# Fitting a helical minibinder to a DUF4351 protein

The binder covers a helical surface on its target, a DUF4351 domain-containing protein from Nostocales. This surface combines a nonpolar stretch of methionine, valine, isoleucine, leucine and glycine with a cluster of arginines and a run of acidic side chains. The 89-residue minibinder meets it with helices 2 and 3 and the loop between them.

Target sequence: MQQGLVAKIKHLEEENQMPFISPTEELAMERGVERGIEQGEQQLIFRQLNRRIGVIESSFIETIRTLKIDQLELLGEALLDFSTVTDLEQWLENNSEF

Starting binder: SEEEREALKRAAWRLLRRAAEEAAELGREILRERGAEEELEYLDDFMEDYMDFLRRFAEEHPEGAEFLRRVFLRVFRRYLRALLRKLAS

Computed backbone of the complex, before any changes:
């Protein structure tokens, strides 16, 4: 079990304060941050897929862009075992209908 | 002000880079102890891609650096755990 890893990850959490901002600016920043994280996670998935199964067709790209964050994280784990685009296709068929 | 925003970008990058470097070093150490050469390549590729994302994010959304740090650590832990499961199978 990686109890030491979990403790190390929690130790890596360090507080850095953001500058004070108004409640309206804070809400707008939170929305922008969330979109940036979603887009970044999608880009990471595309890069990892490219490494594992090569160039993927735009239809798969469009489908992946519709996935929620938790689905993207599951795909990130599953792609470790992908060898061909057929593996991606089967995964998407089994998971995009939830 | 512009000076305050540039300082925020630098602080954001330092925070994210430190978290990523410490996590990567720990992950590499764990994998090396197990002779997991293939999984080390997977981890290195993952960290290379994530580092690019962290750098861009610190530039575009420096105010969200602490939030992204928490997301990164969660994602990293899950990825490392998945690598260890793959190794064990």
């Amino acid at each position: 079990m990686q109890q030491g890893l979990v403790a190390k990850i929690k130790h890596l959490e360090e507080e850095n304060q953001m500058p004070f901002i108004s409640p309206t600016e804070e809400l707008a920043m939170e929305r922008g941050v969330e979109r940036g994280i979603e887009q970044g996670e999608q880009q990471l998935i595309f890069r990892q897929l490219n490494r594992r199964i090569g160039v993927i067709e735009s239809s798969f790209i469009e489908t992946i862009r519709t996935l929620k964050i938790d689905q993207l994280e599951l795909l990130g784990e599953a792609l470790l075992d992908f060898s061909t685009v057929t593996d991606l296709e089967q995964w998407l068929e089994n998971n995009s209908e939830f | 002000s512009e000076e305050e925003r540039e300082a925020l970008k630098r602080a954001a990058w330092r925070l994210l880079r430190r978290a990523a470097e410490e996590a990567a070093e720990l992950g590499r150490e764990i994998l090396r102890e197990r002779g997991a050469e293939e999984e080390l390549e997977y981890l290195d590729d993952f960290m290379e891609d994530y580092m690019d994302f962290l750098r861009r994010f610190a530039e575009e959304h420096p105010e969200g650096a602490e939030f992204l740090r928490r997301v990164f650590l969660r994602v990293f832990r899950r990825y490392l755990r998945a690598l260890l499961r793959k190794l064990a199978s």

All structures and binding changes described here are computational predictions, not experimental observations. Every replacement is in the binder, and each mutant is built from and compared with the baseline, meaning the best design so far.

## 1. Aspartate 49 to tryptophan

Changing aspartate 49 to tryptophan gives a predicted loss. In the baseline, this helix 2 aspartate forms salt bridges with target Arg47 and Arg51. The mutant cannot be placed reliably on the target, plausibly because a bulky, neutral ring is a poor substitute for that charge pairing. Asp49 stays.

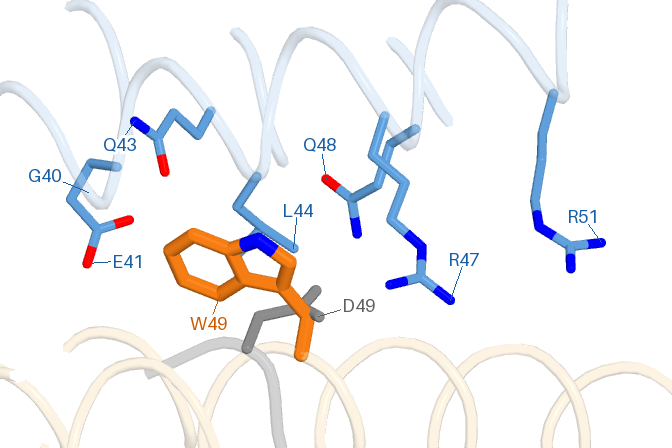
Aspartate 49 (old side chain, gray) to tryptophan (new, orange), with target residues including Arg47 and Arg51 in blue. The close-ups each come from a single predicted structure, whose polar contacts are dashed; the discussion ignores those that don't recur across predictions.

## 2. Phenylalanine 57 to tyrosine

A large predicted loss follows from phenylalanine 57 to tyrosine, so the baseline stands. Phe57, on helix 2, rests against target Val33 and Ile37. The mutant has no dependable bound structure, but its added hydroxyl may be costly to bury against such nonpolar partners.

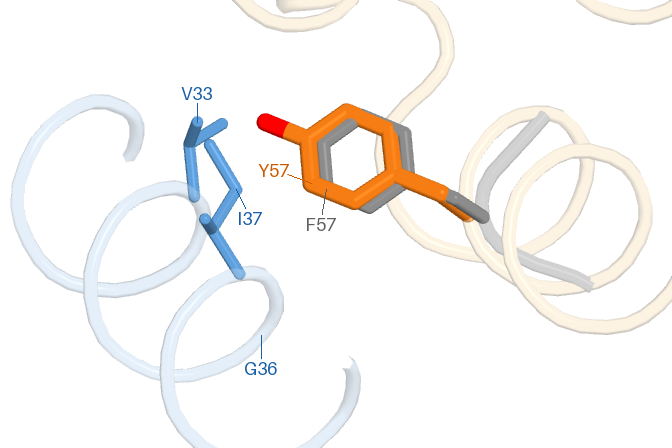
Phenylalanine 57 to tyrosine, overlaid on the baseline pose beside target Val33, Gly36 and Ile37.

## 3. Tyrosine 42 to phenylalanine

Tyrosine 42 to phenylalanine leaves predicted binding essentially unchanged. Either ring at this helix 2 position lies against target Arg52 and Leu80, suggesting that the hydroxyl contributes little. The baseline keeps Tyr42.

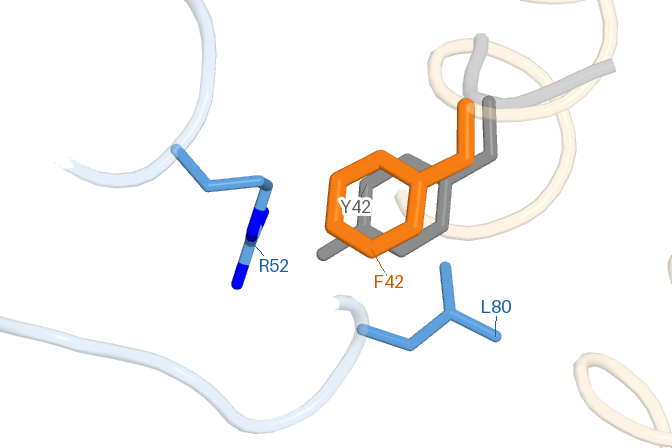
Tyrosine 42 to phenylalanine, with target Arg52 and Leu80.

## 4. Aspartate 45 to glutamate

Aspartate 45 to glutamate brings a predicted gain. This helix 2 residue still leans on target Arg51, but its salt bridge moves from Arg51 to Arg52. The extra methylene probably lets the acid reach a partner of its own, while binder Asp49 already pairs with target Arg51. Glu45 joins the baseline.

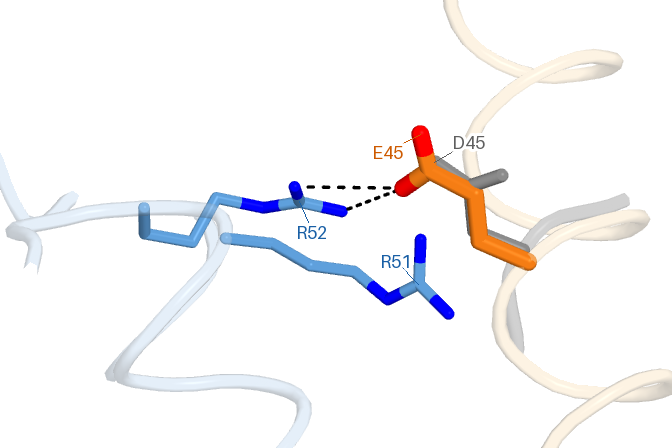
Aspartate 45 to glutamate, with target Arg51 and Arg52.

## 5. Leucine 15 to tyrosine and leucine 83 to valine

Together, leucine 15 to tyrosine and leucine 83 to valine produce a large predicted loss. Leu15 on helix 1 has no persistent target contact, whereas Leu83 on helix 3 touches target Leu80. The mutant's placement is uncertain. Valine may be too short, or tyrosine may disturb the binder's fold, and neither is kept.

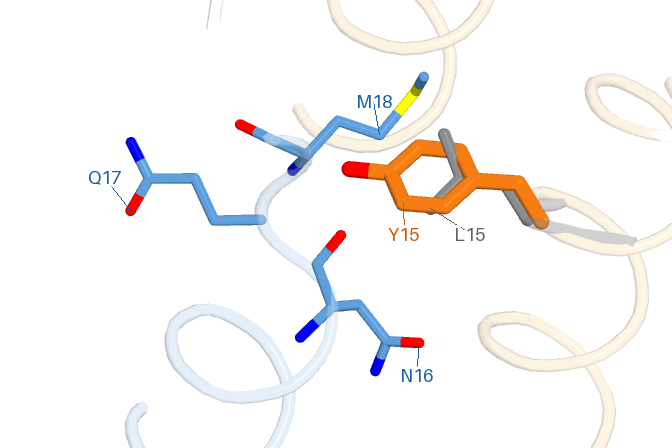
Leucine 15 to tyrosine, overlaid on the baseline pose with target Asn16, Gln17 and Met18.

## 6. Tyrosine 42 to glutamate

With tyrosine 42 to glutamate, the result is a predicted loss. The ring's packing against target Arg52 and Leu80 gives way to a salt bridge with Arg52, while binder Glu45 loses its own bridge to that arginine. Binder Ala82 and Leu83 also lose contact with target Glu77 and Leu80, respectively. The new acid seems to displace an existing partner at the cost of packing, so Tyr42 remains.

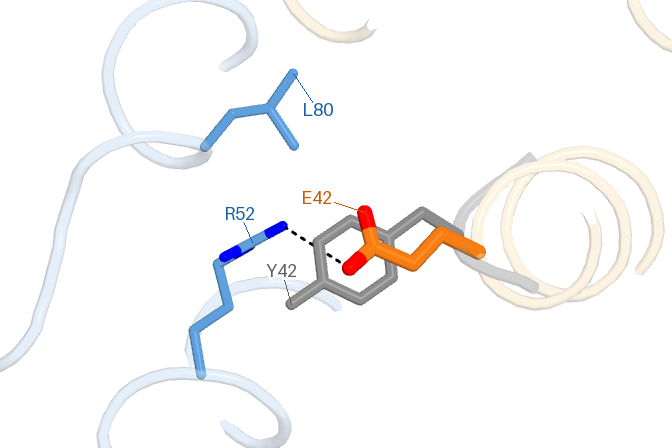
Tyrosine 42 to glutamate near target Arg52 and Leu80, with the old binder overlaid on the new pose.

## 7. Leucine 15 to serine and glutamate 63 to aspartate

Pairing leucine 15 to serine with glutamate 63 to aspartate yields a predicted loss, and both are dropped. Loop residue Glu63 lies against target Met29 and Val33, which the shorter aspartate only grazes. Position 15 has no lasting target contact in either form, though serine could weaken packing within the binder. Either replacement could be responsible.

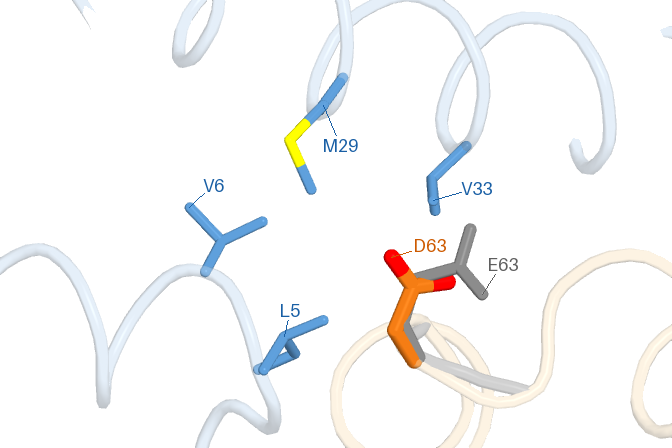
Glutamate 63 to aspartate near target Met29 and Val33, with the old binder overlaid on the new pose.

## 8. Arginine 14 to glutamate and tyrosine 50 to tryptophan

The mutant combining arginine 14 to glutamate and tyrosine 50 to tryptophan shows a predicted gain. On helix 2, Trp50 gives up tyrosine's hydrogen bond to target Glu41 but still lies against Glu41 and Leu44. Neither residue at position 14, on helix 1, consistently touches the target. The broader ring may cover this patch better, although a contribution from the charge reversal cannot be excluded. Both enter the baseline.

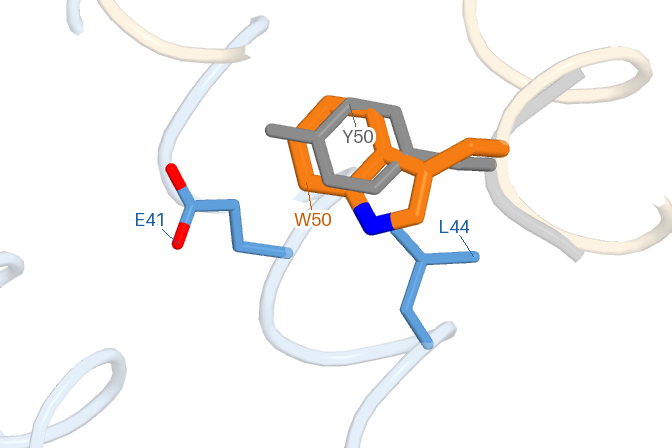
Tyrosine 50 to tryptophan, with target Glu41 and Leu44.

## 9. Tyrosine 42 to phenylalanine and phenylalanine 53 to leucine

Tyrosine 42 to phenylalanine plus phenylalanine 53 to leucine causes a large predicted loss, with no reliable binding geometry. Tyr42 normally contacts target Arg52 and Leu80, and Phe53, also on helix 2, spans target Ile37, Gly40 and Leu44. Since Phe42 alone is neutral in mutant 3, suspicion falls on Leu53, which may fill the space over the glycine less well than a flat ring. The baseline is unchanged.

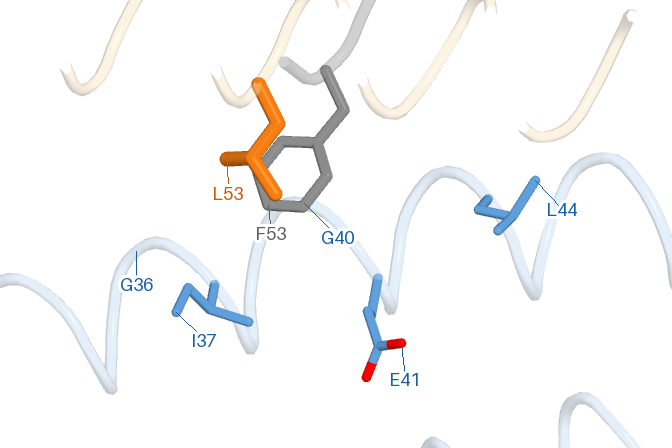
Phenylalanine 53 to leucine, with target residues including Ile37, Gly40 and Leu44.

## 10. Tryptophan 50 to tyrosine and arginine 78 to tyrosine

A large predicted loss accompanies tryptophan 50 to tyrosine with arginine 78 to tyrosine. In the baseline, Trp50 covers target Glu41 and Leu44, while Arg78 on helix 3 forms salt bridges with target Glu73 and Glu77. No trustworthy complex emerges for the mutant. Removing the positive charge is a plausible cause, since earlier baselines tolerate Tyr50, but the effects are not separated. Trp50 and Arg78 stay.

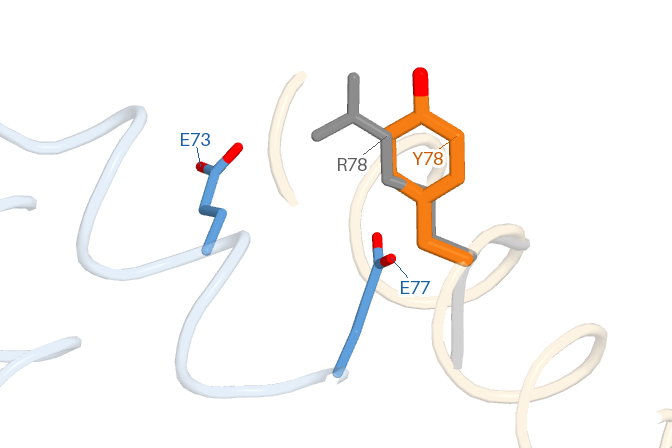
Arginine 78 to tyrosine, overlaid on the baseline pose beside target Glu73 and Glu77.

## 11. Phenylalanine 67 to lysine

Switching phenylalanine 67 to lysine delivers a predicted gain. The helix 3 phenylalanine touches target Val33 and Ile37, whereas lysine keeps the Ile37 contact and adds a salt bridge to target Glu34. Its hydrocarbon stem apparently supplies enough packing while its charged tip reaches the acid. Nearby, binder Phe57 trades contact with target Val33 for Gly36. Lys67 is carried forward.

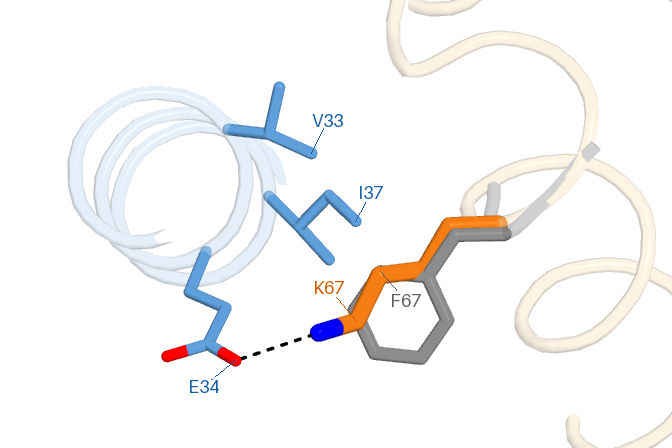
Phenylalanine 67 to lysine, with target Val33, Glu34 and Ile37.

## 12. Phenylalanine 57 to glutamate

Phenylalanine 57 to glutamate leads to a large predicted loss and is discarded. The baseline ring now covers target Gly36 and Ile37, and the mutant finds no convincing position on the target. As with tyrosine here, the likely problem is a polar group on a nonpolar patch.

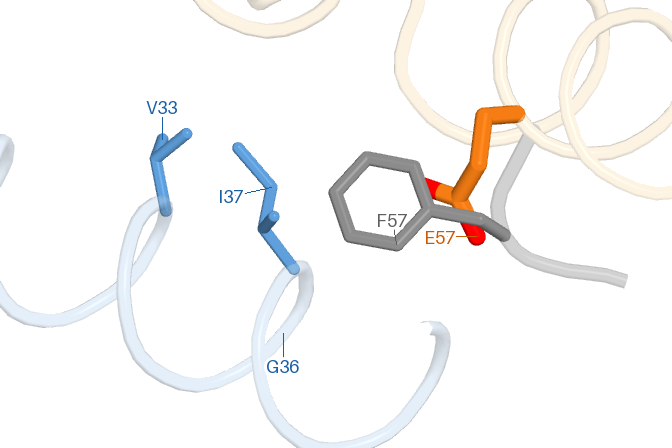
Phenylalanine 57 to glutamate, with target Val33, Gly36 and Ile37.

## 13. Phenylalanine 46 to methionine and arginine 56 to tryptophan

For phenylalanine 46 to methionine with arginine 56 to tryptophan, both on helix 2, the predicted loss is large. Position 46 only brushes target Gln48 before and after. Trp56 removes a positive charge near target Arg47 and gains contact with target Gly36, which looks helpful, so the contacts do not explain the result. Neither replacement is retained.

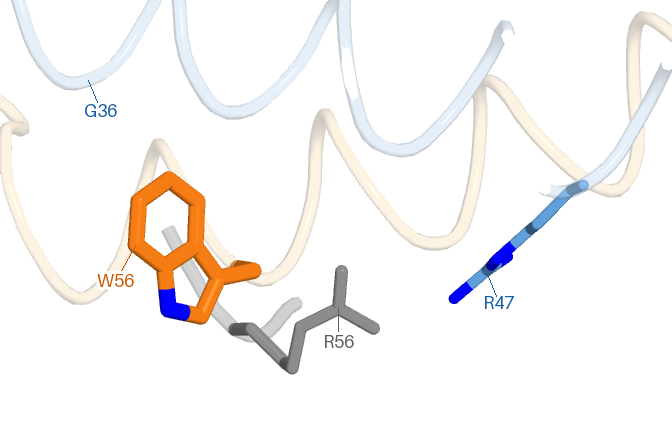
Arginine 56 to tryptophan, with target Gly36 and Arg47.

## 14. Aspartate 52 to methionine

Predicted binding holds about level with aspartate 52 to methionine. This helix 2 position loses its salt bridge to target Arg47 and finds no other steady partner, and binder Arg78 loses its bridge to target Glu73. Binder Asp49 and Arg74 pair with those same target residues, which may cushion the change. The baseline keeps Asp52.

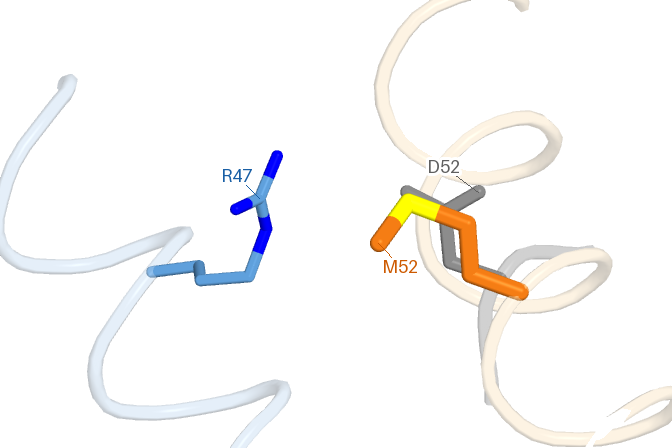
Aspartate 52 to methionine, with target Arg47.

## 15. Alanine 82 to valine

Alanine 82 to valine makes no appreciable predicted difference. On helix 3, alanine scarcely reaches target Leu80, while valine sits against both Glu77 and Leu80. Binder Trp50 picks up contact with target Glu41, but binder Leu83 loses target Leu80. Packing appears to be redistributed without net benefit, and Ala82 stays.

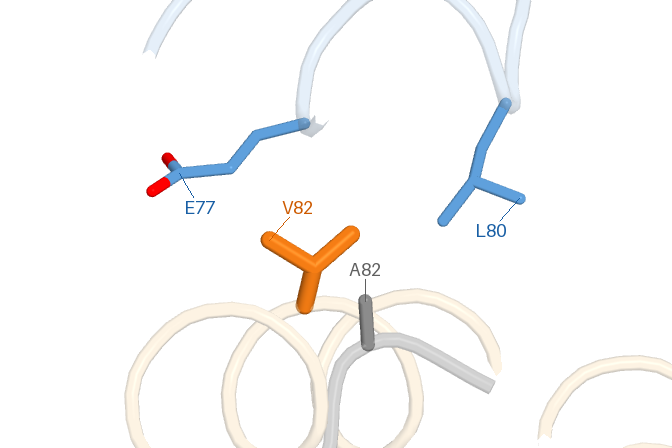
Alanine 82 to valine, with target Glu77 and Leu80.

## 16. Glycine 64 to asparagine

Glycine 64 to asparagine incurs a large predicted loss. The new loop side chain presses on target Val33, which glycine only skims, and binder Trp50 and Ala82 gain contact with target Glu41 and Glu77, respectively. However, binder Glu63 leaves target Met29 and Val33, and binder Phe57 leaves target Gly36. Glycine's small size or backbone freedom probably helps seat the loop, and it is retained.

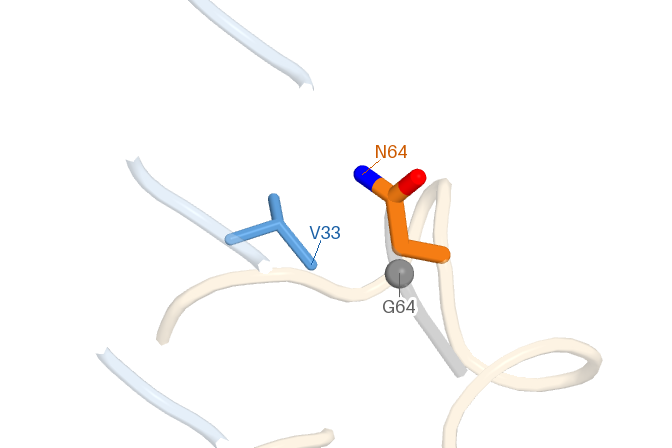
Glycine 64 to asparagine, with target Val33.

## 17. Phenylalanine 46 to aspartate

Taking phenylalanine 46 to aspartate results in a large predicted loss, leaving the baseline as it is. The mutant has no well-defined bound position, which the faint contact between Phe46 and target Gln48 cannot explain. The ring may support the binder's own helical packing, an idea that also fits mutant 13.

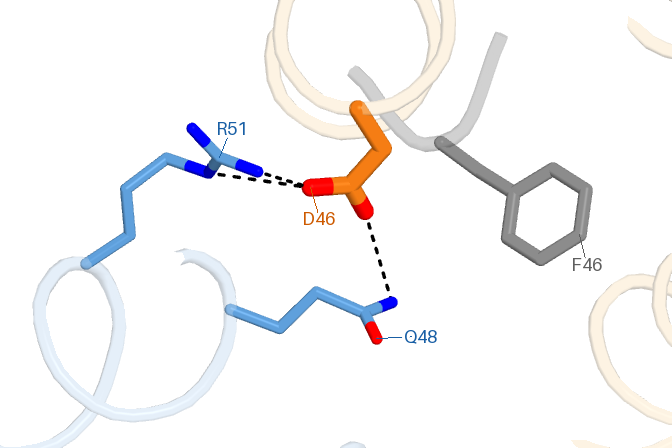
Phenylalanine 46 to aspartate, with target Gln48 and Arg51.

## The resulting design

The best design overall is mutant 11, which carries Glu14, Glu45, Trp50 and Lys67. It shows a large predicted gain over the start, and its interface is modelled with confidence.

Final binder: SEEEREALKRAAWELLRRAAEEAAELGREILRERGAEEELEYLDEFMEDWMDFLRRFAEEHPEGAEKLRRVFLRVFRRYLRALLRKLAS

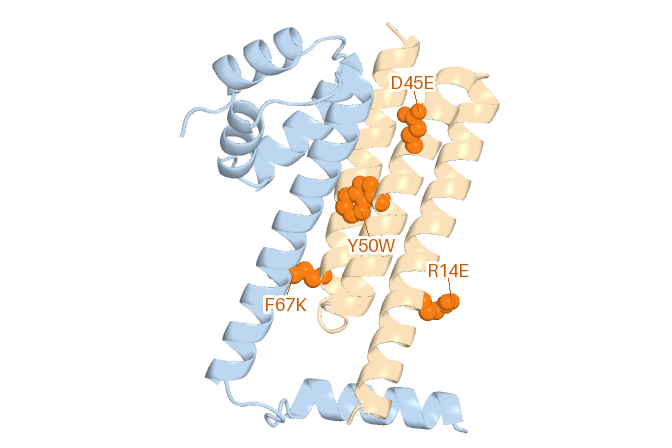
The final complex, with the target pale blue, the binder pale orange and side chains that differ from the start as orange spheres.

## What this target wants from a binder

The predictions favor aromatic side chains along binder helix 2. Phe53 and Phe57 cover the nonpolar stretch around target Gly36, Ile37 and Gly40, and either tyrosine or phenylalanine at 42 suits target Arg52 and Leu80. Trp50 lies on target Leu44, though its predicted gain comes only alongside binder Glu14.

Around these rings, they favor complementary charges with enough reach: binder Glu45 and Asp49 facing the target's arginines, Lys67 reaching target Glu34, and Arg74, Arg78 and Lys86 facing target Glu73, Glu77 and Asp81. Not every salt bridge matters equally, as binder Asp52 appears dispensable.

In the binder, the predictions argue against polar groups at 57, an acid at 42 or 46, tryptophan at 49 and added bulk at Gly64. Paired replacements also suggest caution about shrinking Phe53 or neutralizing Arg78. A new contact is most promising when it leaves the neighboring side chains engaged with the target.